Interviewer: What surface does the binder cover on this target, the ribosomal-processing cysteine protease Prp from Gudongella?

Designer: A largely hydrophobic face formed mainly by two helices, with acidic residues along one edge. All structures and binding effects here are predicted, not measured.

Interviewer: The target sequence is: MIKASIFNGPFNQRIGFEINGHADYAPHGEDIICAAVSILSYTTLNSLTEVAGVSLHQLQIDIDDEKGYMKVLVDKKVIEEPTNRDVQVVLNTLAIGLETIKESYPKYITIEYRGGGTRV

The starting binder is: MTYRERLLRALARLAEAARDRPRARRRIEDFARRLAAGDPEVERLRRAIAAHLAVFFADLGGLGRFFSRN

The two are predicted to dock like this:
């Protein structure tokens, strides 16, 4: 099962996400769900820099390719500067994409919306 | 260029961006190959990734063409 989390800041703004695990879609199709989630998560990471203009040093990125793990948090200063609109669009679009996958494969992915606990 | 061709090009760019993550890169490339071949299971997931990739393309004219073909 893939466990996806969308992290919220103190004003319900999106501040990051975490992907953990594998779909375990046996005997077939496990790659297609993992692949779709990887496409969404890597596009989101690229979009934070390429579309929202967030510098790499303003992102906390933790990736373990072997485990199917990715965690990305946006620096507090970026999310506090009157709620960076482009960051919100990118992260909300990720949430929509993950929910769309879950609509087709509800047994293979969970999506949680959590307080991120980011402290600076 | 067709919607499918634009999506495949976007996936190729994403795979290149993930070059330091060989498992993720392989998953993206395998998905793209199956999408190009019309695999029904991959086609089911196309809508989920296409909506997200629209944010990736900032050109509104390109965005319209991206979703209006196929």
């Amino acid at each position: 099962m893939i466990k996806a989390s969308i992290f919220n800041g103190p004003f319900n703004q999106r501040i990051g996400f975490e992907i953990n695990g594998h779909a375990d879609y046996a005997p077939h199709g496990e790659d297609i769900i993992c692949a779709a989630v990887s496409i969404l998560s890597y596009t989101t990471l690229n979009s934070l820099t390429e579309v929202a203009g967030v510098s790499l040093h303003q992102l906390q990125i933790d990736i373990d390719d072997e485990k199917g793990y990715m965690k990305v948090l946006v620096d507090k200063k970026v999310i506090e500067e009157p709620t960076n609109r482009d960051v919100q669009v990118v992260l909300n679009t990720l949430a929509i994409g993950l929910e769309t996958i879950k609509e087709s494969y509800p047994k293979y992915i969970t999506i949680e919306y959590r307080g991120g606990g980011t402290r600076v | 260029m067709t919607y499918r061709e634009r999506l495949l090009r976007a996936l190729a760019r994403l795979a290149e961006a993930a070059r330091d993550r060989p498992r993720a890169r392989r998953r993206i490339e395998d998905f793209a190959r199956r999408l190009a071949a019309g695999d029904p299971e991959v086609e089911r997931l196309r809508r989920a990734i296409a909506a997200h990739l629209a944010v990736f393309f900032a050109d509104l004219g390109g965005l319209g063409r991206f979703f209006s073909r196929n």

How do they meet?

Designer: The binder has three helices. The first two cover target Ile39 and Tyr42 and reach Asp65, while the third runs from target Ile32 to Thr93. Each round edits the best design so far, the incumbent.

Interviewer: What does F31I+A48S do?

Designer: Predicted affinity decreases sharply, and no reliable complex emerges. In the incumbent, Phe31 rests on target Ala35 and Ile39, and Ala48 on Thr100 and Ile101. Losing the ring or adding a hydroxyl could each spoil that packing.

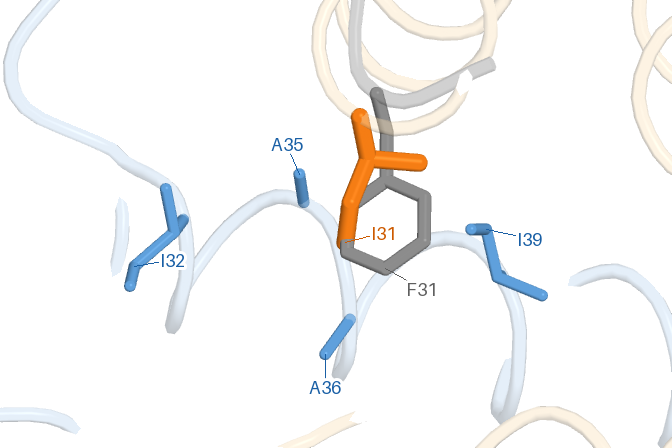
F31I near target Ala35 and Ile39, with the old side chain gray, the new one orange and target residues blue. Throughout, dashed lines are the polar contacts of just the one model drawn; only those that persist from model to model count as bonds in the text.

Interviewer: And A18I+E41A?

Designer: It comes out behind in the prediction. On the first helix, Ile18 sits against target Tyr42, which alanine only grazed, but on the third, Ala41 gives up most of glutamate's contact with target Ile32. Binder Arg27 also loses its salt bridge to target Asp65. The losses apparently outweigh the gains.

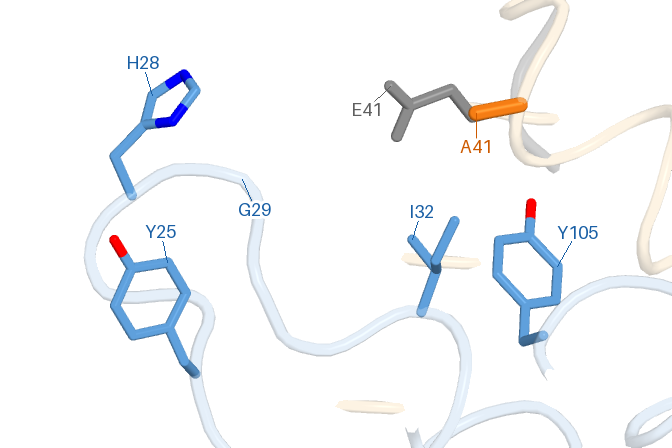
E41A near target Tyr25, Ile32 and Tyr105.

Interviewer: How about L45W+F56P?

Designer: This is expected to be a much weaker binder, with no dependable placement. Leu45 nestles among target Ile32, Ala36, Ile101 and Tyr105, where tryptophan may not fit. Proline removes the ring lying on target Thr43 and Ser47 and could distort the third helix.

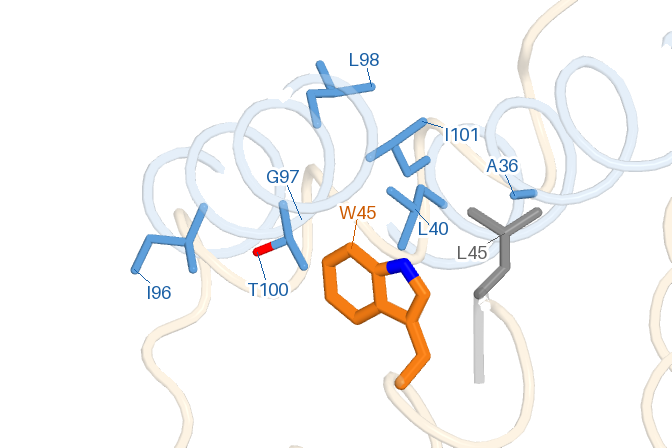
L45W near target Ala36, Leu40 and Ile101.

Interviewer: What happens with V42A+H52W?

Designer: The pair is predicted to impair binding. Binder position 42 skims target Ile32 either way. Trp52 keeps histidine's hydrogen bond to target Thr44, but loses the one to the Leu40 backbone and the contact with Leu94. The larger ring may sit less snugly.

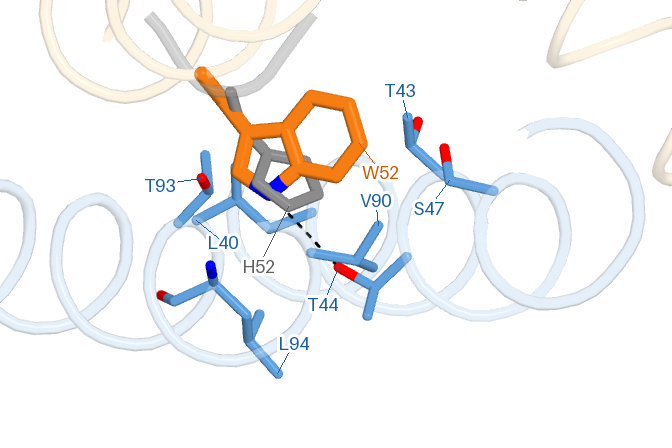
H52W near target Leu40, Thr44 and Leu94.

Interviewer: And E41K+V42F?

Designer: Predicted affinity decreases steeply. Both binder positions lie by target Ile32, and the variant has no trustworthy pose, so the charge reversal and the added bulk both remain suspects.

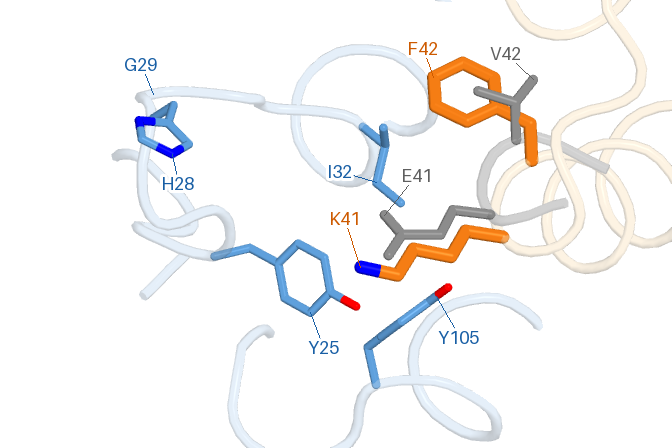
E41K+V42F near target Ile32 and Tyr105.

Interviewer: What about E41Y+V42E?

Designer: It comes out far behind in the prediction, its position on the target unresolved. Tyrosine might crowd target Ile32, while the new glutamate brings charge toward that nonpolar side chain.

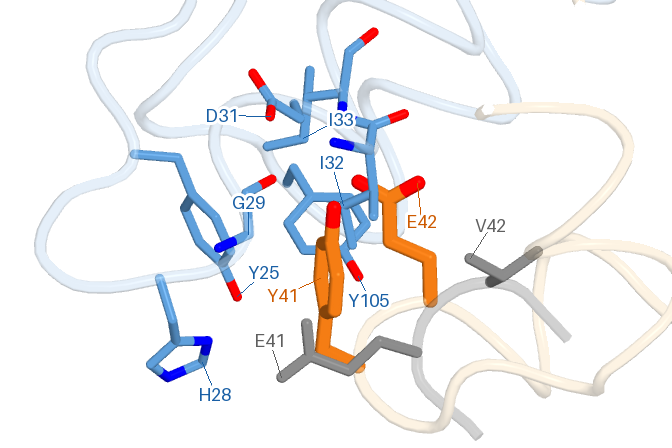
E41Y+V42E near target Asp31, Ile32 and Tyr105.

Interviewer: What comes of F31P+R34N+R44K?

Designer: Predicted affinity decreases greatly, with no convincing complex. Proline takes away the ring covering target Ala35 and Ile39 and probably disrupts the second helix. The arginine edits also alter binder residues that brushed target Ile32 and leaned on Tyr105, so blame is uncertain.

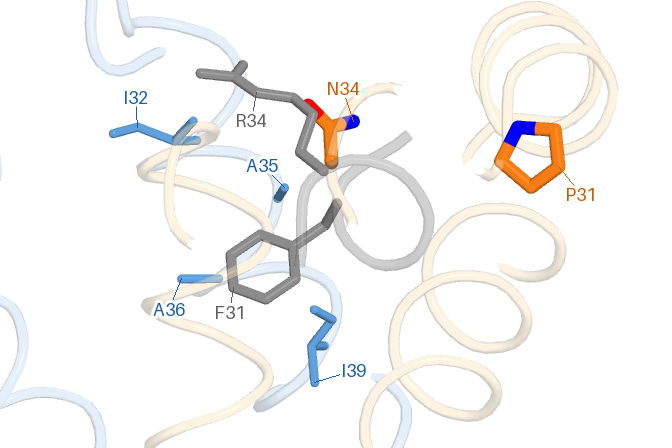
F31P+R34N near target Ile32, Ala35 and Ile39.

Interviewer: And L14N+P22Y?

Designer: Expect a much weaker binder, whose placement is unclear. Leu14, on the first helix, covers target Ile39, Tyr42 and Thr43, a patch that polar asparagine probably suits poorly. Pro22 hardly reaches target Asp65, but may help start the second helix.

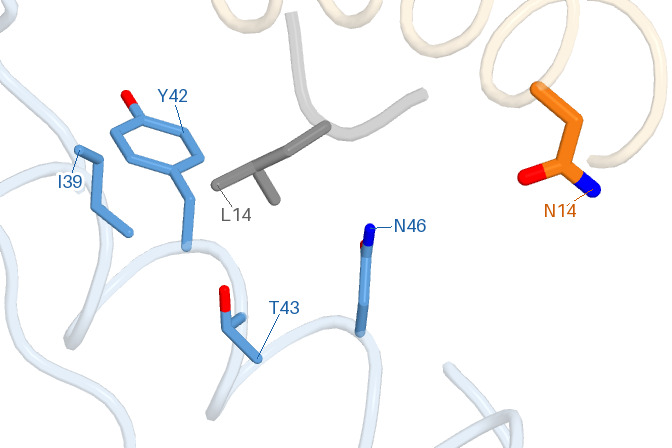
L14N near target Ile39, Tyr42 and Thr43.

Interviewer: How does R27L+L63P fare?

Designer: Predicted affinity increases greatly, making this the incumbent. On the second helix, Leu27 gives up arginine's salt bridge to target Asp65 and hydrogen bond to Ser38, but keeps Cys34 and Ala35 and adds Gly29. Binder Arg23 also gains a hydrogen bond to target His22.

Burying leucine may cost less than stripping water from a charged group. Loop position 63 has no lasting target contact before or after, though an indirect contribution is possible.

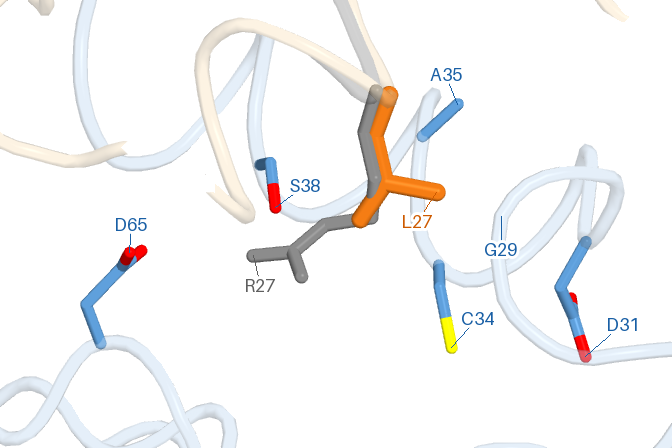
R27L near target Gly29, Cys34, Ala35 and Asp65.

Interviewer: What about R23Y+R34H+P63D?

Designer: It is predicted to impair binding severely, which the contacts scarcely explain. Tyr23 retains arginine's target partners His22, Asp65 and Glu66, and His34 still hydrogen-bonds to target Glu30. Position 63 stays clear, while binder Leu14 slips off target Tyr42. Removing two positive charges and adding a negative one may be unfavorable against this acidic edge.

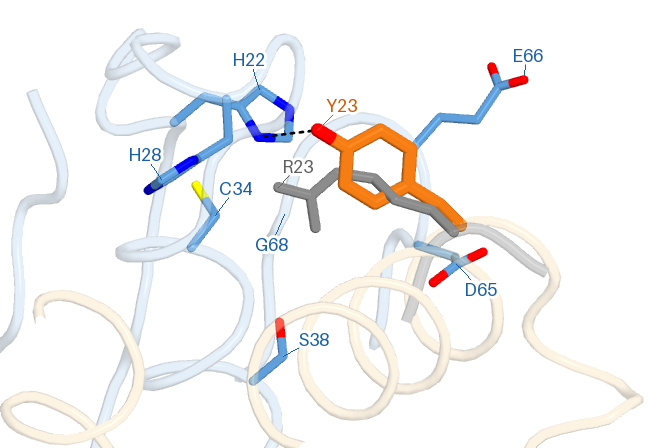
R23Y near target His22, Asp65 and Glu66.

Interviewer: And A48V+F57Y?

Designer: It comes out ahead in the prediction and becomes the incumbent. Ala48, on the third helix, was touching only target Thr100, whereas valine also reaches Gly97 and Ile101, plausibly filling the space that glycine leaves. Loop position 57 makes no consistent contact with either ring. Binder Val55 and Phe66 gain contacts with target Thr93 and Val51, respectively, so valine at 48 may be only part of the explanation.

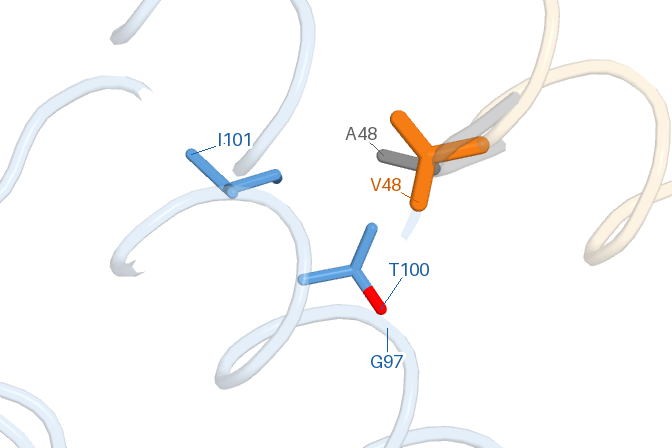
A48V near target Gly97, Thr100 and Ile101.

Interviewer: What does E41V+F66I do?

Designer: Predicted affinity decreases sharply. Glu41 in this incumbent lies against target Tyr25, while valine merely brushes Ile32 and Tyr105. In the binder's tail, Ile66 loses phenylalanine's contact with target Val51. Binder Arg34 also loses its hydrogen bond to the target's Glu30 backbone, so the cost may be spread out.

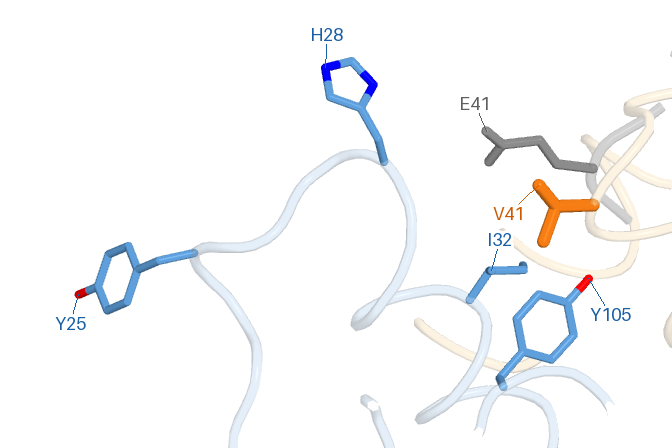
E41V near target Tyr25, Ile32 and Tyr105.

Interviewer: And V42I+L45D?

Designer: It falls far behind in the prediction, without a credible pose. Ile42 is a modest enlargement at the margin. Asp45 is the likelier cause, placing a charge where leucine fitted against target Ile32, Ala36 and Tyr105.

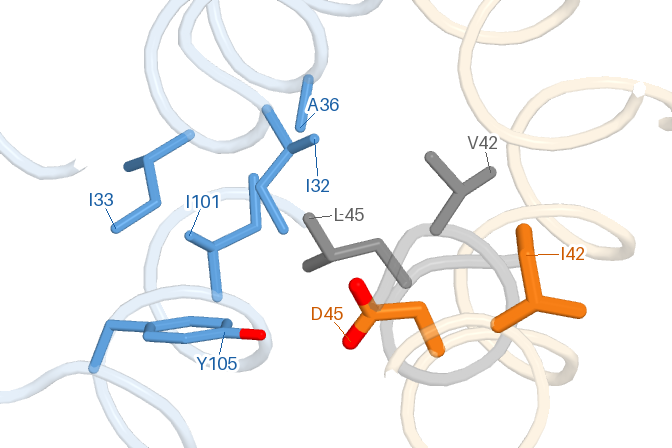
V42I+L45D near target Ile32, Ala36 and Tyr105.

Interviewer: How about A17L+R23F+F31Y?

Designer: This is expected to be a far weaker binder, and no clear arrangement emerges. Leu17 adds bulk by target Asn46, Phe23 cannot make side-chain hydrogen bonds at the acidic edge, and Tyr31 brings a hydroxyl toward target Ala35 and Ile39. Any of these could contribute.

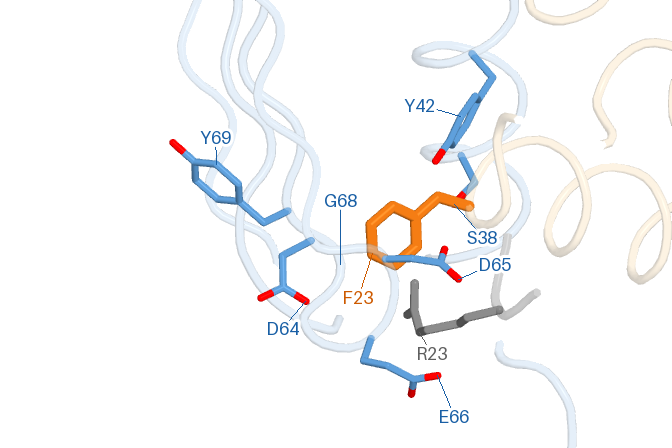
R23F near target Asp65 and Glu66.

Interviewer: And P22D+D30E+R44Y?

Designer: Predicted affinity decreases substantially, and the pose is uncertain. The original residues make only glancing contact with the target, so contacts explain little. The added negative charge near target Asp65, along with the lost arginine, may matter.

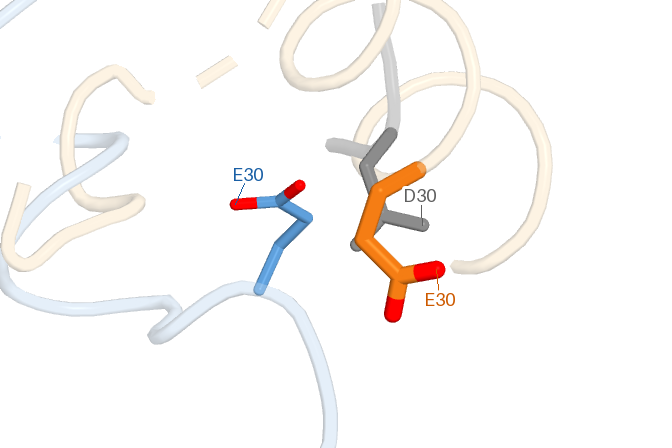
Binder edit D30E near target Glu30.

Interviewer: What happens with E41I+L53S?

Designer: The pair is predicted to impair binding badly, leaving no reliable complex. Isoleucine replaces the glutamate against target Tyr25. Serine is probably too small and polar to replace Leu53 on target Ile39 and Thr43, at the center of the interface.

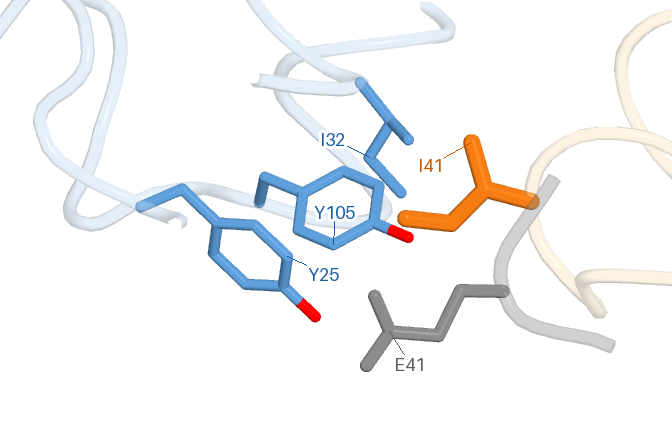
E41I near target Tyr25, Ile32 and Tyr105.

Interviewer: And E41P+V55A?

Designer: It comes out far behind in the prediction. Pro41 trades the contact with target Tyr25 for a backbone hydrogen bond to Tyr105, while Ala55 retains little of valine's contact with target Thr93. Binder Leu45 and Phe66 also lose contacts, suggesting that the third helix and tail sit less well.

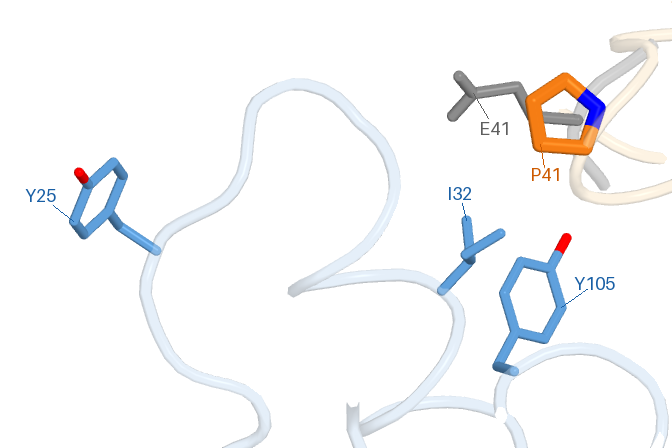
E41P near target Tyr25, Ile32 and Tyr105.

Interviewer: What about A17S+E41A+A54S?

Designer: It is predicted to improve binding and becomes the incumbent. Ser17 hydrogen-bonds to target Asn46, which alanine only approached. Ala41 lets go of target Tyr25, and position 54 stays off the target. Binder Val42 now meets target Ile32, and Phe67 settles on target Asp86 and Val89.

The new hydrogen bond is a plausible contributor, but no edit is isolated. E41A also appeared with A18I in a round that came out behind, so its own effect is unresolved.

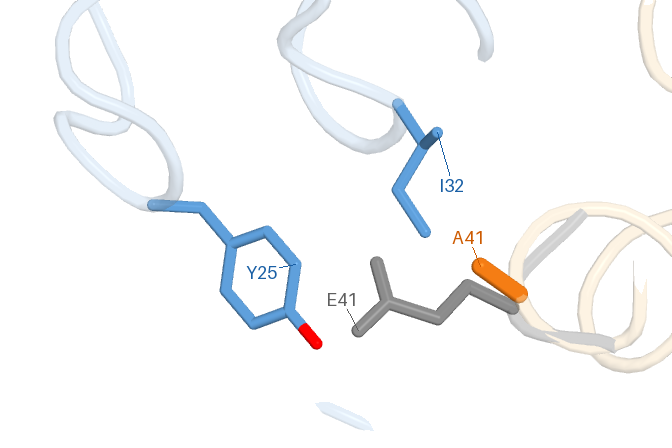
E41A near target Tyr25 and Ile32.

Interviewer: Which design is best overall?

Designer: The one carrying A17S+R27L+E41A+A48V+A54S+F57Y+L63P. Its modelled interface is confident, and it is expected to be a much stronger binder than the start.

Its sequence is: MTYRERLLRALARLAESARDRPRARRLIEDFARRLAAGDPAVERLRRVIAAHLSVFYADLGGPGRFFSRN

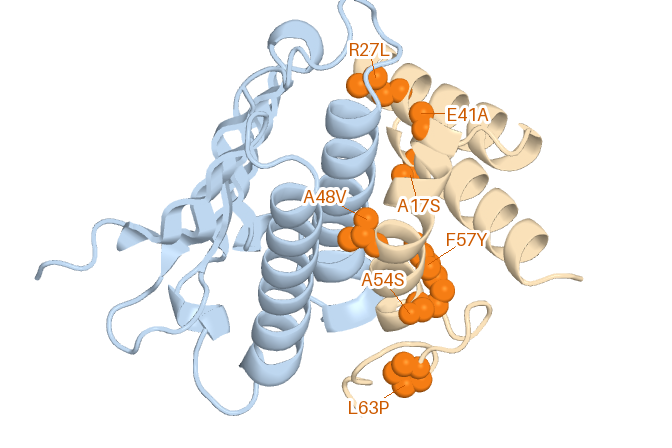
The final complex, with the target pale blue, the binder pale orange and side chains that differ from the start as orange spheres.

Interviewer: What does this target want from a binder?

Designer: The predictions favor a closely fitted nonpolar center. Binder Leu11, Leu14, Ile28, Phe31 and Ile49 surround target Ile39, and Leu45 sits between target Ile32 and Ile101. Binder His52, Leu53, Val55 and Phe56 cover the area around target Thr43 and Thr93. The favored designs add leucine at 27, against target Cys34 and Ala35, and valine at 48, over target Gly97.

At the rim, they favor arginines at binder positions 23 and 34 facing the target's acidic edge, a small hydrogen-bonding residue at 17 for target Asn46, and phenylalanines in the tail near target Val89.

They disfavor polar or charged replacements at binder positions 14, 45, 48 and 53, tryptophan at 45 or 52, replacing Phe31, and new prolines in the contacting helices. Every round combines edits, so these preferences are inferences from the combinations.